# Nanobody design against UPF0102 protein E4100_07305

The target is UPF0102 protein E4100_07305 from Tissierellia.

Target sequence: MSNKNIGDEGEKLVLEYLRSNNYKIIYHNYRNQIGEIDIIAMDRDILVFIEVKTRNSKIYGRPSEAVNRRKQLKIINTSLLYIQTNKLNNIQIRYDVAEVYPLDNNKIIYIKNAFNAW

Starting nanobody, numbered sequentially along the chain: ELQLVESGGGLVQAGGSLTVSCAASGRTSGITVMGWSRQAPGKERELVAVIFDNGVINYADTVKGRFTISRDNAKNTLYLQMNSLKPEDTAMYYCAALDLDNDGKEYWGQGTQVTVSG

The two are predicted to dock like this:
Amino acid sequence: MSNKNIGDEGEKLVLEYLRSNNYKIIYHNYRNQIGEIDIIAMDRDILVFIEVKTRNSKIYGRPSEAVNRRKQLKIINTSLLYIQTNKLNNIQIRYDVAEVYPLDNNKIIYIKNAFNAW
Amino acid sequence: ELQLVESGGGLVQAGGSLTVSCAASGRTSGITVMGWSRQAPGKERELVAVIFDNGVINYADTVKGRFTISRDNAKNTLYLQMNSLKPEDTAMYYCAALDLDNDGKEYWGQGTQVTVSG
Repeated sequence: MSNKNIGDEGEKLVLEYLRSNNYKIIYHNYRNQIGEIDIIAMDRDILVFIEVKTRNSKIYGRPSEAVNRRKQLKIINTSLLYIQTNKLNNIQIRYDVAEVYPLDNNKIIYIKNAFNAW
Repeated sequence: ELQLVESGGGLVQAGGSLTVSCAASGRTSGITVMGWSRQAPGKERELVAVIFDNGVINYADTVKGRFTISRDNAKNTLYLQMNSLKPEDTAMYYCAALDLDNDGKEYWGQGTQVTVSG
């Protein structure tokens, strides 16, 4: 199975996880001129930008190692353009990571506040 | 180079209020993100509040409703108004800035101590 197919399956599993946890999905595979964000959703009144990582291991990674800093900055910058374009003000935002482990029965480890501006 | 200098820290009783300030000087153009982090003894540094140049504000759950971040662009000064202070708010408070247009270059002040007794 190609890495792309594994990643696509992982994103579908995360979407189902989010819906079952009462997140409102806004976008899947959002893109603008700065970059891409896997999932944009609402967790109550918090606008959440979610990166999905599919792991080909049963060994769970550390949150700080899930998304390197350059990717974090890209996601942050992409999210700010989304917010500006949609004229959102005084909204709280959060950057989450969802890790999917296909070799461990498709277990999802969902990490809220996985990274910040710092 | 951008320089950040915090002030306004001190000793305050639980339930009290305190405002800390951060004066920015030097090259301030292109700074899109400013905020406050804190570090209590023996603990990791944690984000307290972030303000973006597009008006987005983010608070840690532990301070939401009690702390208010604001910025005076004319004075290049960032503020953190802290109300209903608790002993667990005791920490060194750091001002920070992030230049997203310069590979996420980070700028940090030296910190101002806030001690909440009682």

All structures and binding effects here are computed rather than measured, and may be mistaken.

## The three CDR loops

Problem: What does the binder mutation Thr32Asn in CDR1 do?

Solution: Computed binding hardly moves, so the starting design remains the current lead. Neither polar side chain makes a lasting contact with the target.

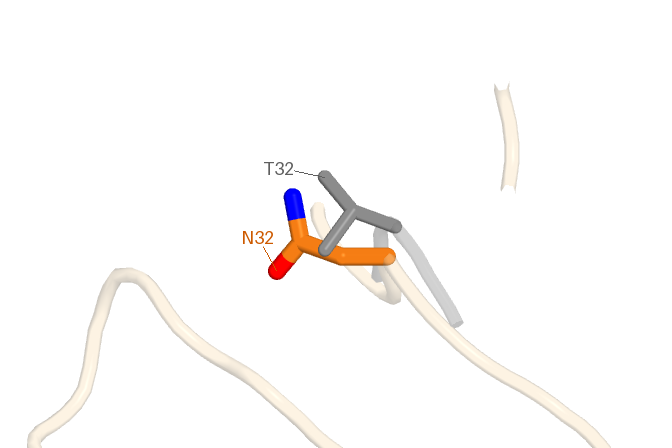
Thr32Asn, with the old side chain gray and the new one orange; target residues, blue in close-ups, are too distant to appear here. Throughout, dashed lines are the polar contacts of just the one model drawn; the text goes by what most predictions agree on, which may be fewer bonds.

Problem: How does a candidate with Asp53Ser in CDR2 and Glu106Gln in CDR3 fare?

Solution: It ranks about the same and is not kept. Neither residue at 53 steadily contacts the target. Neutral Gln106 still rests against target Trp118 but loses the salt bridge to target Arg69. Binder Leu98 leaves target Leu73, while binder Asp103 gains a possibly compensating salt bridge to target Arg70.

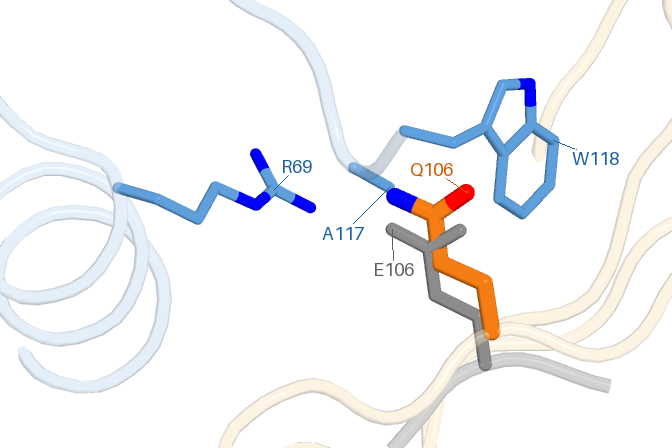
Glu106Gln with target Arg69, Ala117 and Trp118.

Problem: What follows from Gly104His in CDR3?

Solution: The mutation is predicted to impair binding and is dropped. Gly104 only grazes target Leu73, and with histidine the complex cannot be modelled reliably. The loop may need glycine's small size or flexibility.

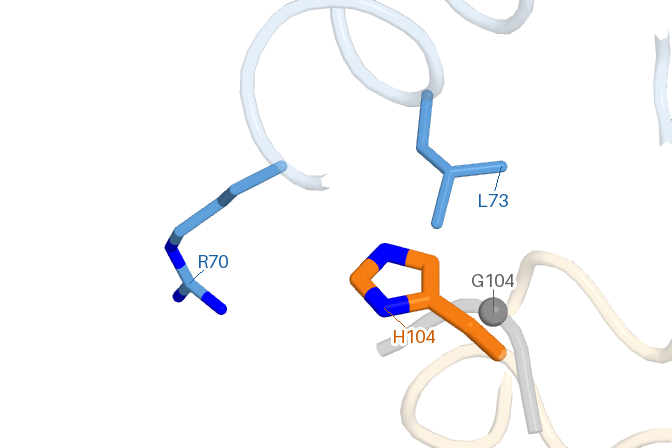
Gly104His with target Arg70 and Leu73.

Problem: What happens when Asn54Gly in CDR2 accompanies Ala97Tyr in CDR3?

Solution: Computed binding goes up, and both mutations enter the current lead. Asn54 brushes target Leu80, Ile83, Gln84 and Asn89, whereas glycine brushes only Asn89. Residue 97 stays marginally in touch with target Trp118, and binder Asn58 gains packing against target Gln92. These small shifts do not clearly explain the gain, and neither mutation can be credited alone.

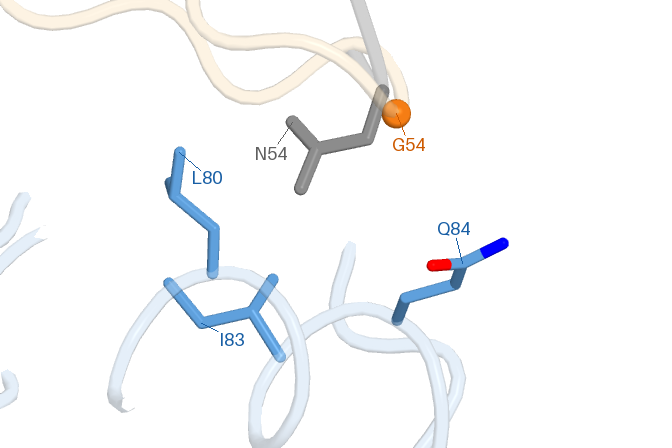
Asn54Gly with target Leu80, Ile83 and Gln84.

## CDR2 and the target strand

Problem: How does Asn58Arg in CDR2 compare with the current lead?

Solution: It ranks worse and is discarded. Asn58 hydrogen-bonds to target Gln92 and the backbone of target Ile93. Arginine keeps the latter bond and lies against Ile93, but trades Gln92 for target Asn113. Its length or charge may suit this site poorly.

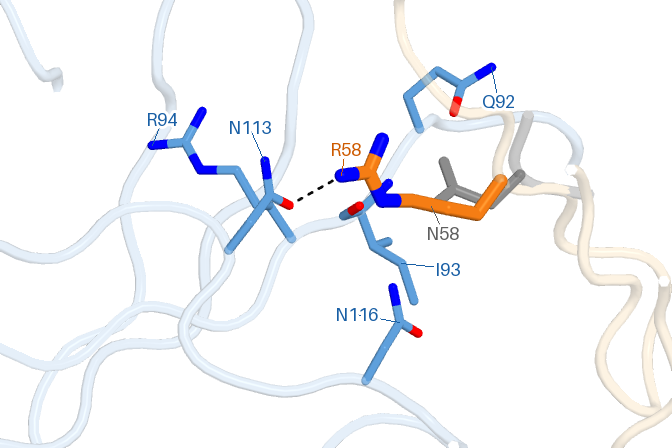
Asn58Arg with target Gln92, Ile93, Arg94, Asn113 and Asn116.

Problem: What is the effect of Gly55Lys in CDR2?

Solution: It is predicted to improve binding and joins the current lead. Glycine has no stable contact, whereas lysine lies against target loop residue Asn89. Binder Val56 and Ile57 gain backbone-to-backbone hydrogen bonds with target Ile91 and Ile93 respectively, and binder Asp53 bonds to target Gln84. Strand-like pairing may outweigh the packing lost at binder Phe52, Val56 and Asn58.

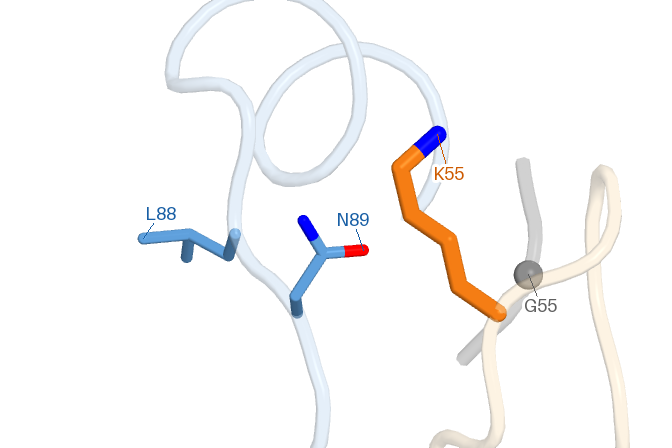
Gly55Lys with target Leu88 and Asn89.

Problem: How do Phe52Leu and Asn58Gly, both in CDR2, perform together?

Solution: Computed binding falls sharply, and the pair is rejected. The candidate, which has no dependable pose, lacks both the ring that meets target Leu80 and the amide at the position bonding to target Gln92 and Ile93. Either loss could be responsible.

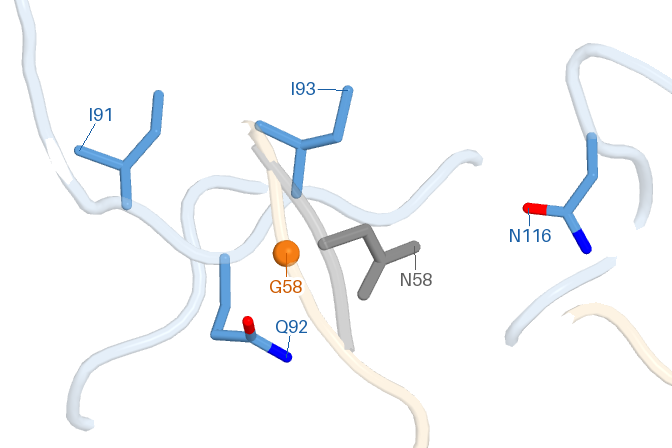
Asn58Gly, overlaid on the earlier design's pose, with target Ile91, Gln92, Ile93 and Asn116.

## Around target Trp118, Leu80 and Gln92

Problem: What does Val33Thr in CDR1 change?

Solution: The mutation is predicted to be harmful, so valine stays. Val33 sits against target Trp118, while threonine only skims it and target Leu80. Binder Asn58 also loses its bond to the target Ile93 backbone. As the two side chains are similar in size, the hydroxyl probably suits this hydrophobic patch poorly.

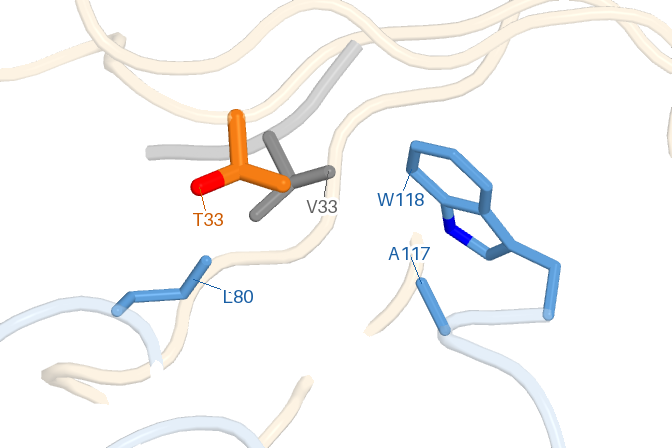
Val33Thr with target Leu80, Ala117 and Trp118.

Problem: Where does Tyr59Ala in CDR2 rank?

Solution: It ranks far worse and is dropped. The Tyr59 backbone hydrogen-bonds to target Gln92, but alanine makes only glancing contact with target Gln92 and Ile93. Binder Ile57 and Asn58 lose their hydrogen bonds to that stretch, and Asn58 pairs with the target Ile91 backbone instead. Tyrosine's bulk may keep CDR2 aligned.

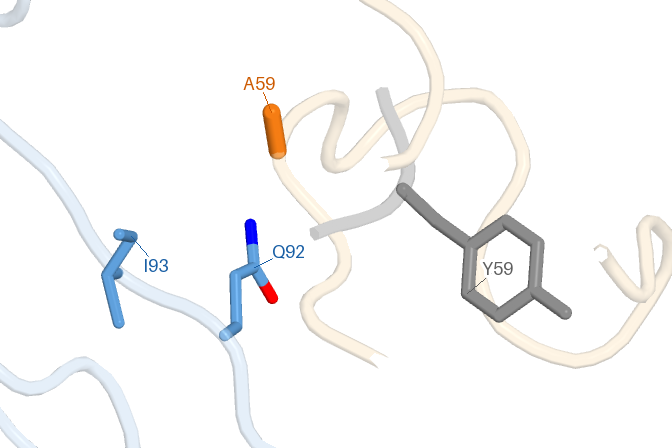
Tyr59Ala with target Gln92 and Ile93.

Problem: What does Phe52Val do in CDR2?

Solution: Computed binding goes down steeply, and phenylalanine is retained. No reliable pose emerges, but short, branched valine plausibly cannot cover target Leu80 as the ring does.

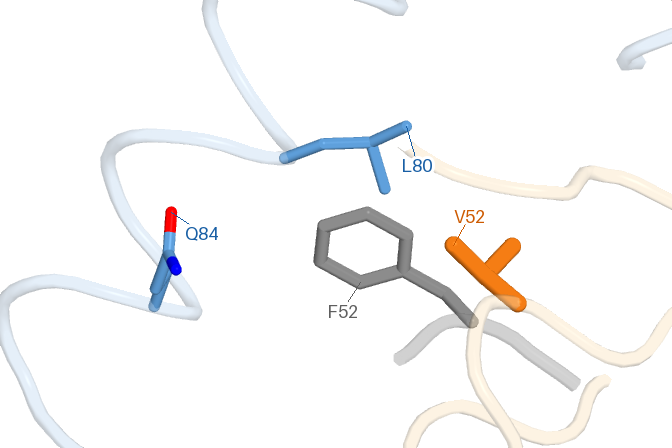
Phe52Val with target Leu80 and Gln84.

Problem: How does the current lead respond to Tyr97Met in CDR3?

Solution: The mutation is predicted to be harmless, with no clear gain, so tyrosine stays. Both residues merely graze target Trp118, which may explain the tolerance, although binder Val56 and Asn58 lose bonds to the target backbone.

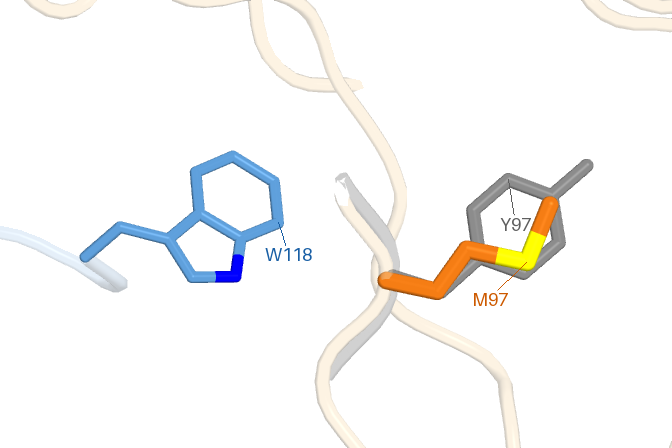
Tyr97Met with target Trp118.

Problem: What comes of Tyr59Met in CDR2?

Solution: This candidate is inferior by the score and is set aside. The backbone bond to target Gln92 survives, so the contacts do not explain the drop. Since alanine fares far worse, methionine may supply part of tyrosine's structural support.

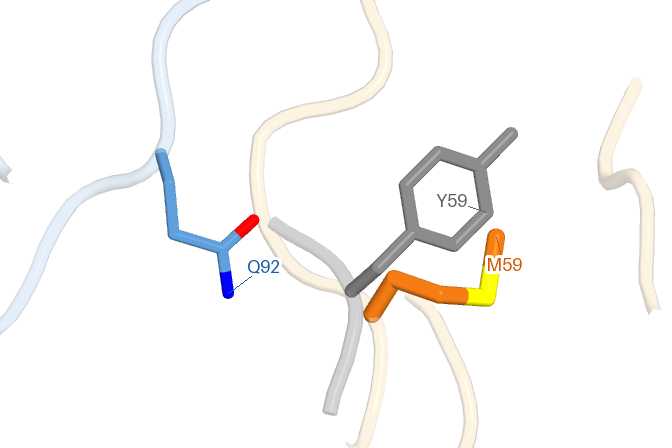
Tyr59Met with target Gln92.

Problem: What results from combining Val33Tyr in CDR1 with Leu98Gln in CDR3?

Solution: The pair is predicted to impair binding severely and is rejected. In the current lead, both positions contact target Trp118, and Leu98 also meets target Leu73 and Ala117. The candidate cannot be placed with confidence. Crowding by tyrosine, glutamine's polarity, or both may disrupt this hydrophobic cluster.

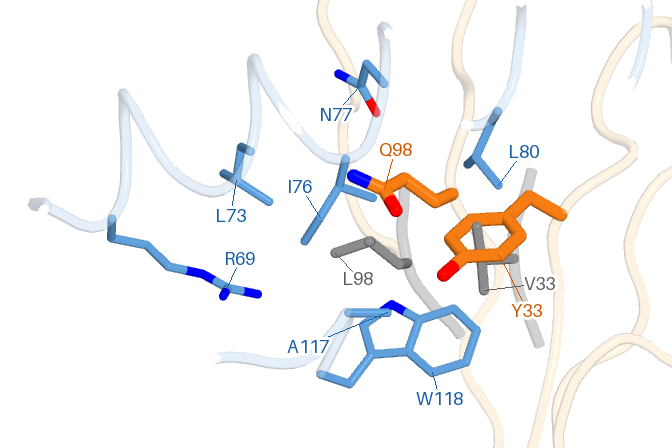
Val33Tyr and Leu98Gln with target residues including Leu73, Leu80, Ala117 and Trp118.

## CDR2 between target helix and strand

Problem: How does Phe52Met fare?

Solution: It ranks worse and is not adopted. Methionine keeps the contact with target Leu80 and adds target Ile93. Nearby, binder Val56 gains packing but loses its backbone bond to target Ile91, binder Lys55 pairs with the target Asn90 backbone, and binder Ile57 loses packing against Ile93. A flexible chain may brace the loop less well than a ring.

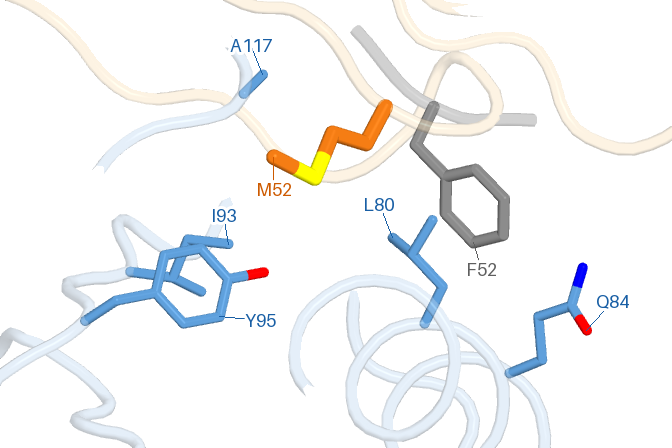
Phe52Met with target Leu80, Gln84, Ile93, Tyr95 and Ala117.

Problem: What about Phe52His at the same position?

Solution: Computed binding is about level, and the current lead stands. Histidine preserves the contact with target Leu80. Binder Lys55 gains a hydrogen bond to target Asn89, while binder Asp53, Val56 and Asn58 lose bonds. Given the valine and methionine results, a flat aromatic ring seems to be what matters.

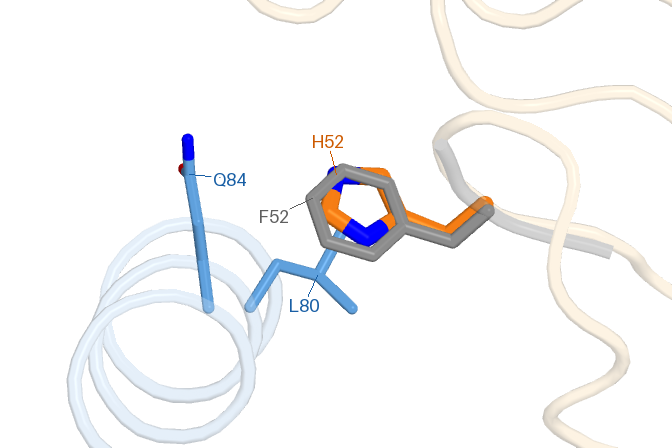
Phe52His with target Leu80 and Gln84.

Problem: What is the effect of Asn58Gln?

Solution: It is predicted to be helpful and enters the current lead. Glutamine keeps the bond to the target Ile93 backbone, nestles against that residue, and hydrogen-bonds to target Asn116 instead of Gln92. Arginine also gives up Gln92 yet ranks worse, so the advantage may lie in a neutral amide of suitable length to meet Asn116.

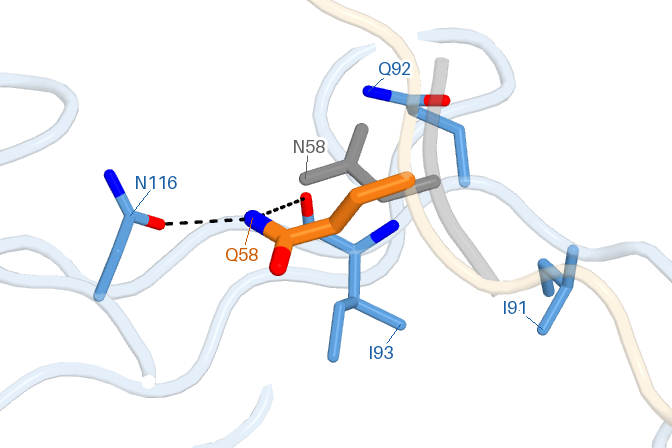
Asn58Gln with target Ile91, Gln92, Ile93 and Asn116.

## The whole interface

The best design carries Asn54Gly, Gly55Lys, Asn58Gln and Ala97Tyr. It ranks far better than the start, and its interface is predicted with confidence.

Final sequence: ELQLVESGGGLVQAGGSLTVSCAASGRTSGITVMGWSRQAPGKERELVAVIFDGKVIQYADTVKGRFTISRDNAKNTLYLQMNSLKPEDTAMYYCAYLDLDNDGKEYWGQGTQVTVSG

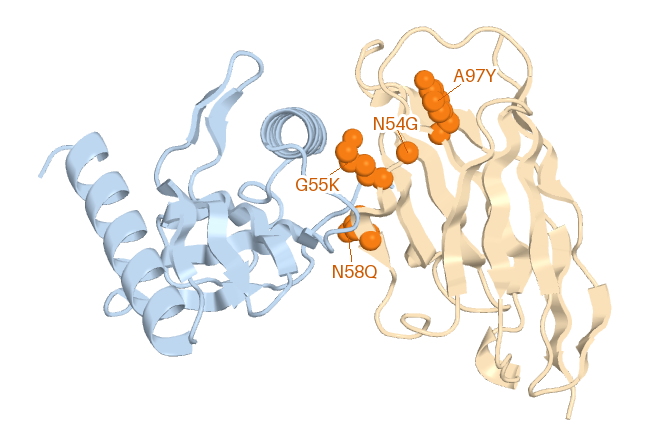
The final complex, with the target pale blue, the binder pale orange and side chains that differ from the start as orange spheres.

The predictions favor a hydrophobic cradle for target Trp118. Binder Val50, Ala96, Leu98 and Trp108 line it, though none is varied alone, and nonpolar valine is preferred nearby at 33. Binder Glu106 adds a salt bridge to target Arg69 that appears replaceable.

They also favor a CDR2 that pairs with the target backbone at Ile93, through binder Ile57. In that loop, the preferred side chains are an aromatic ring at 52 against target Leu80, lysine at 55 against target Leu88 and Asn89, glutamine at 58 linking target Ile93 and Asn116, and tyrosine at 59 beside target Gln92.

The predictions argue against removing the binder's rings at 52 or 59, and against threonine at 33, arginine at 58, histidine at 104, or Val33Tyr combined with Leu98Gln.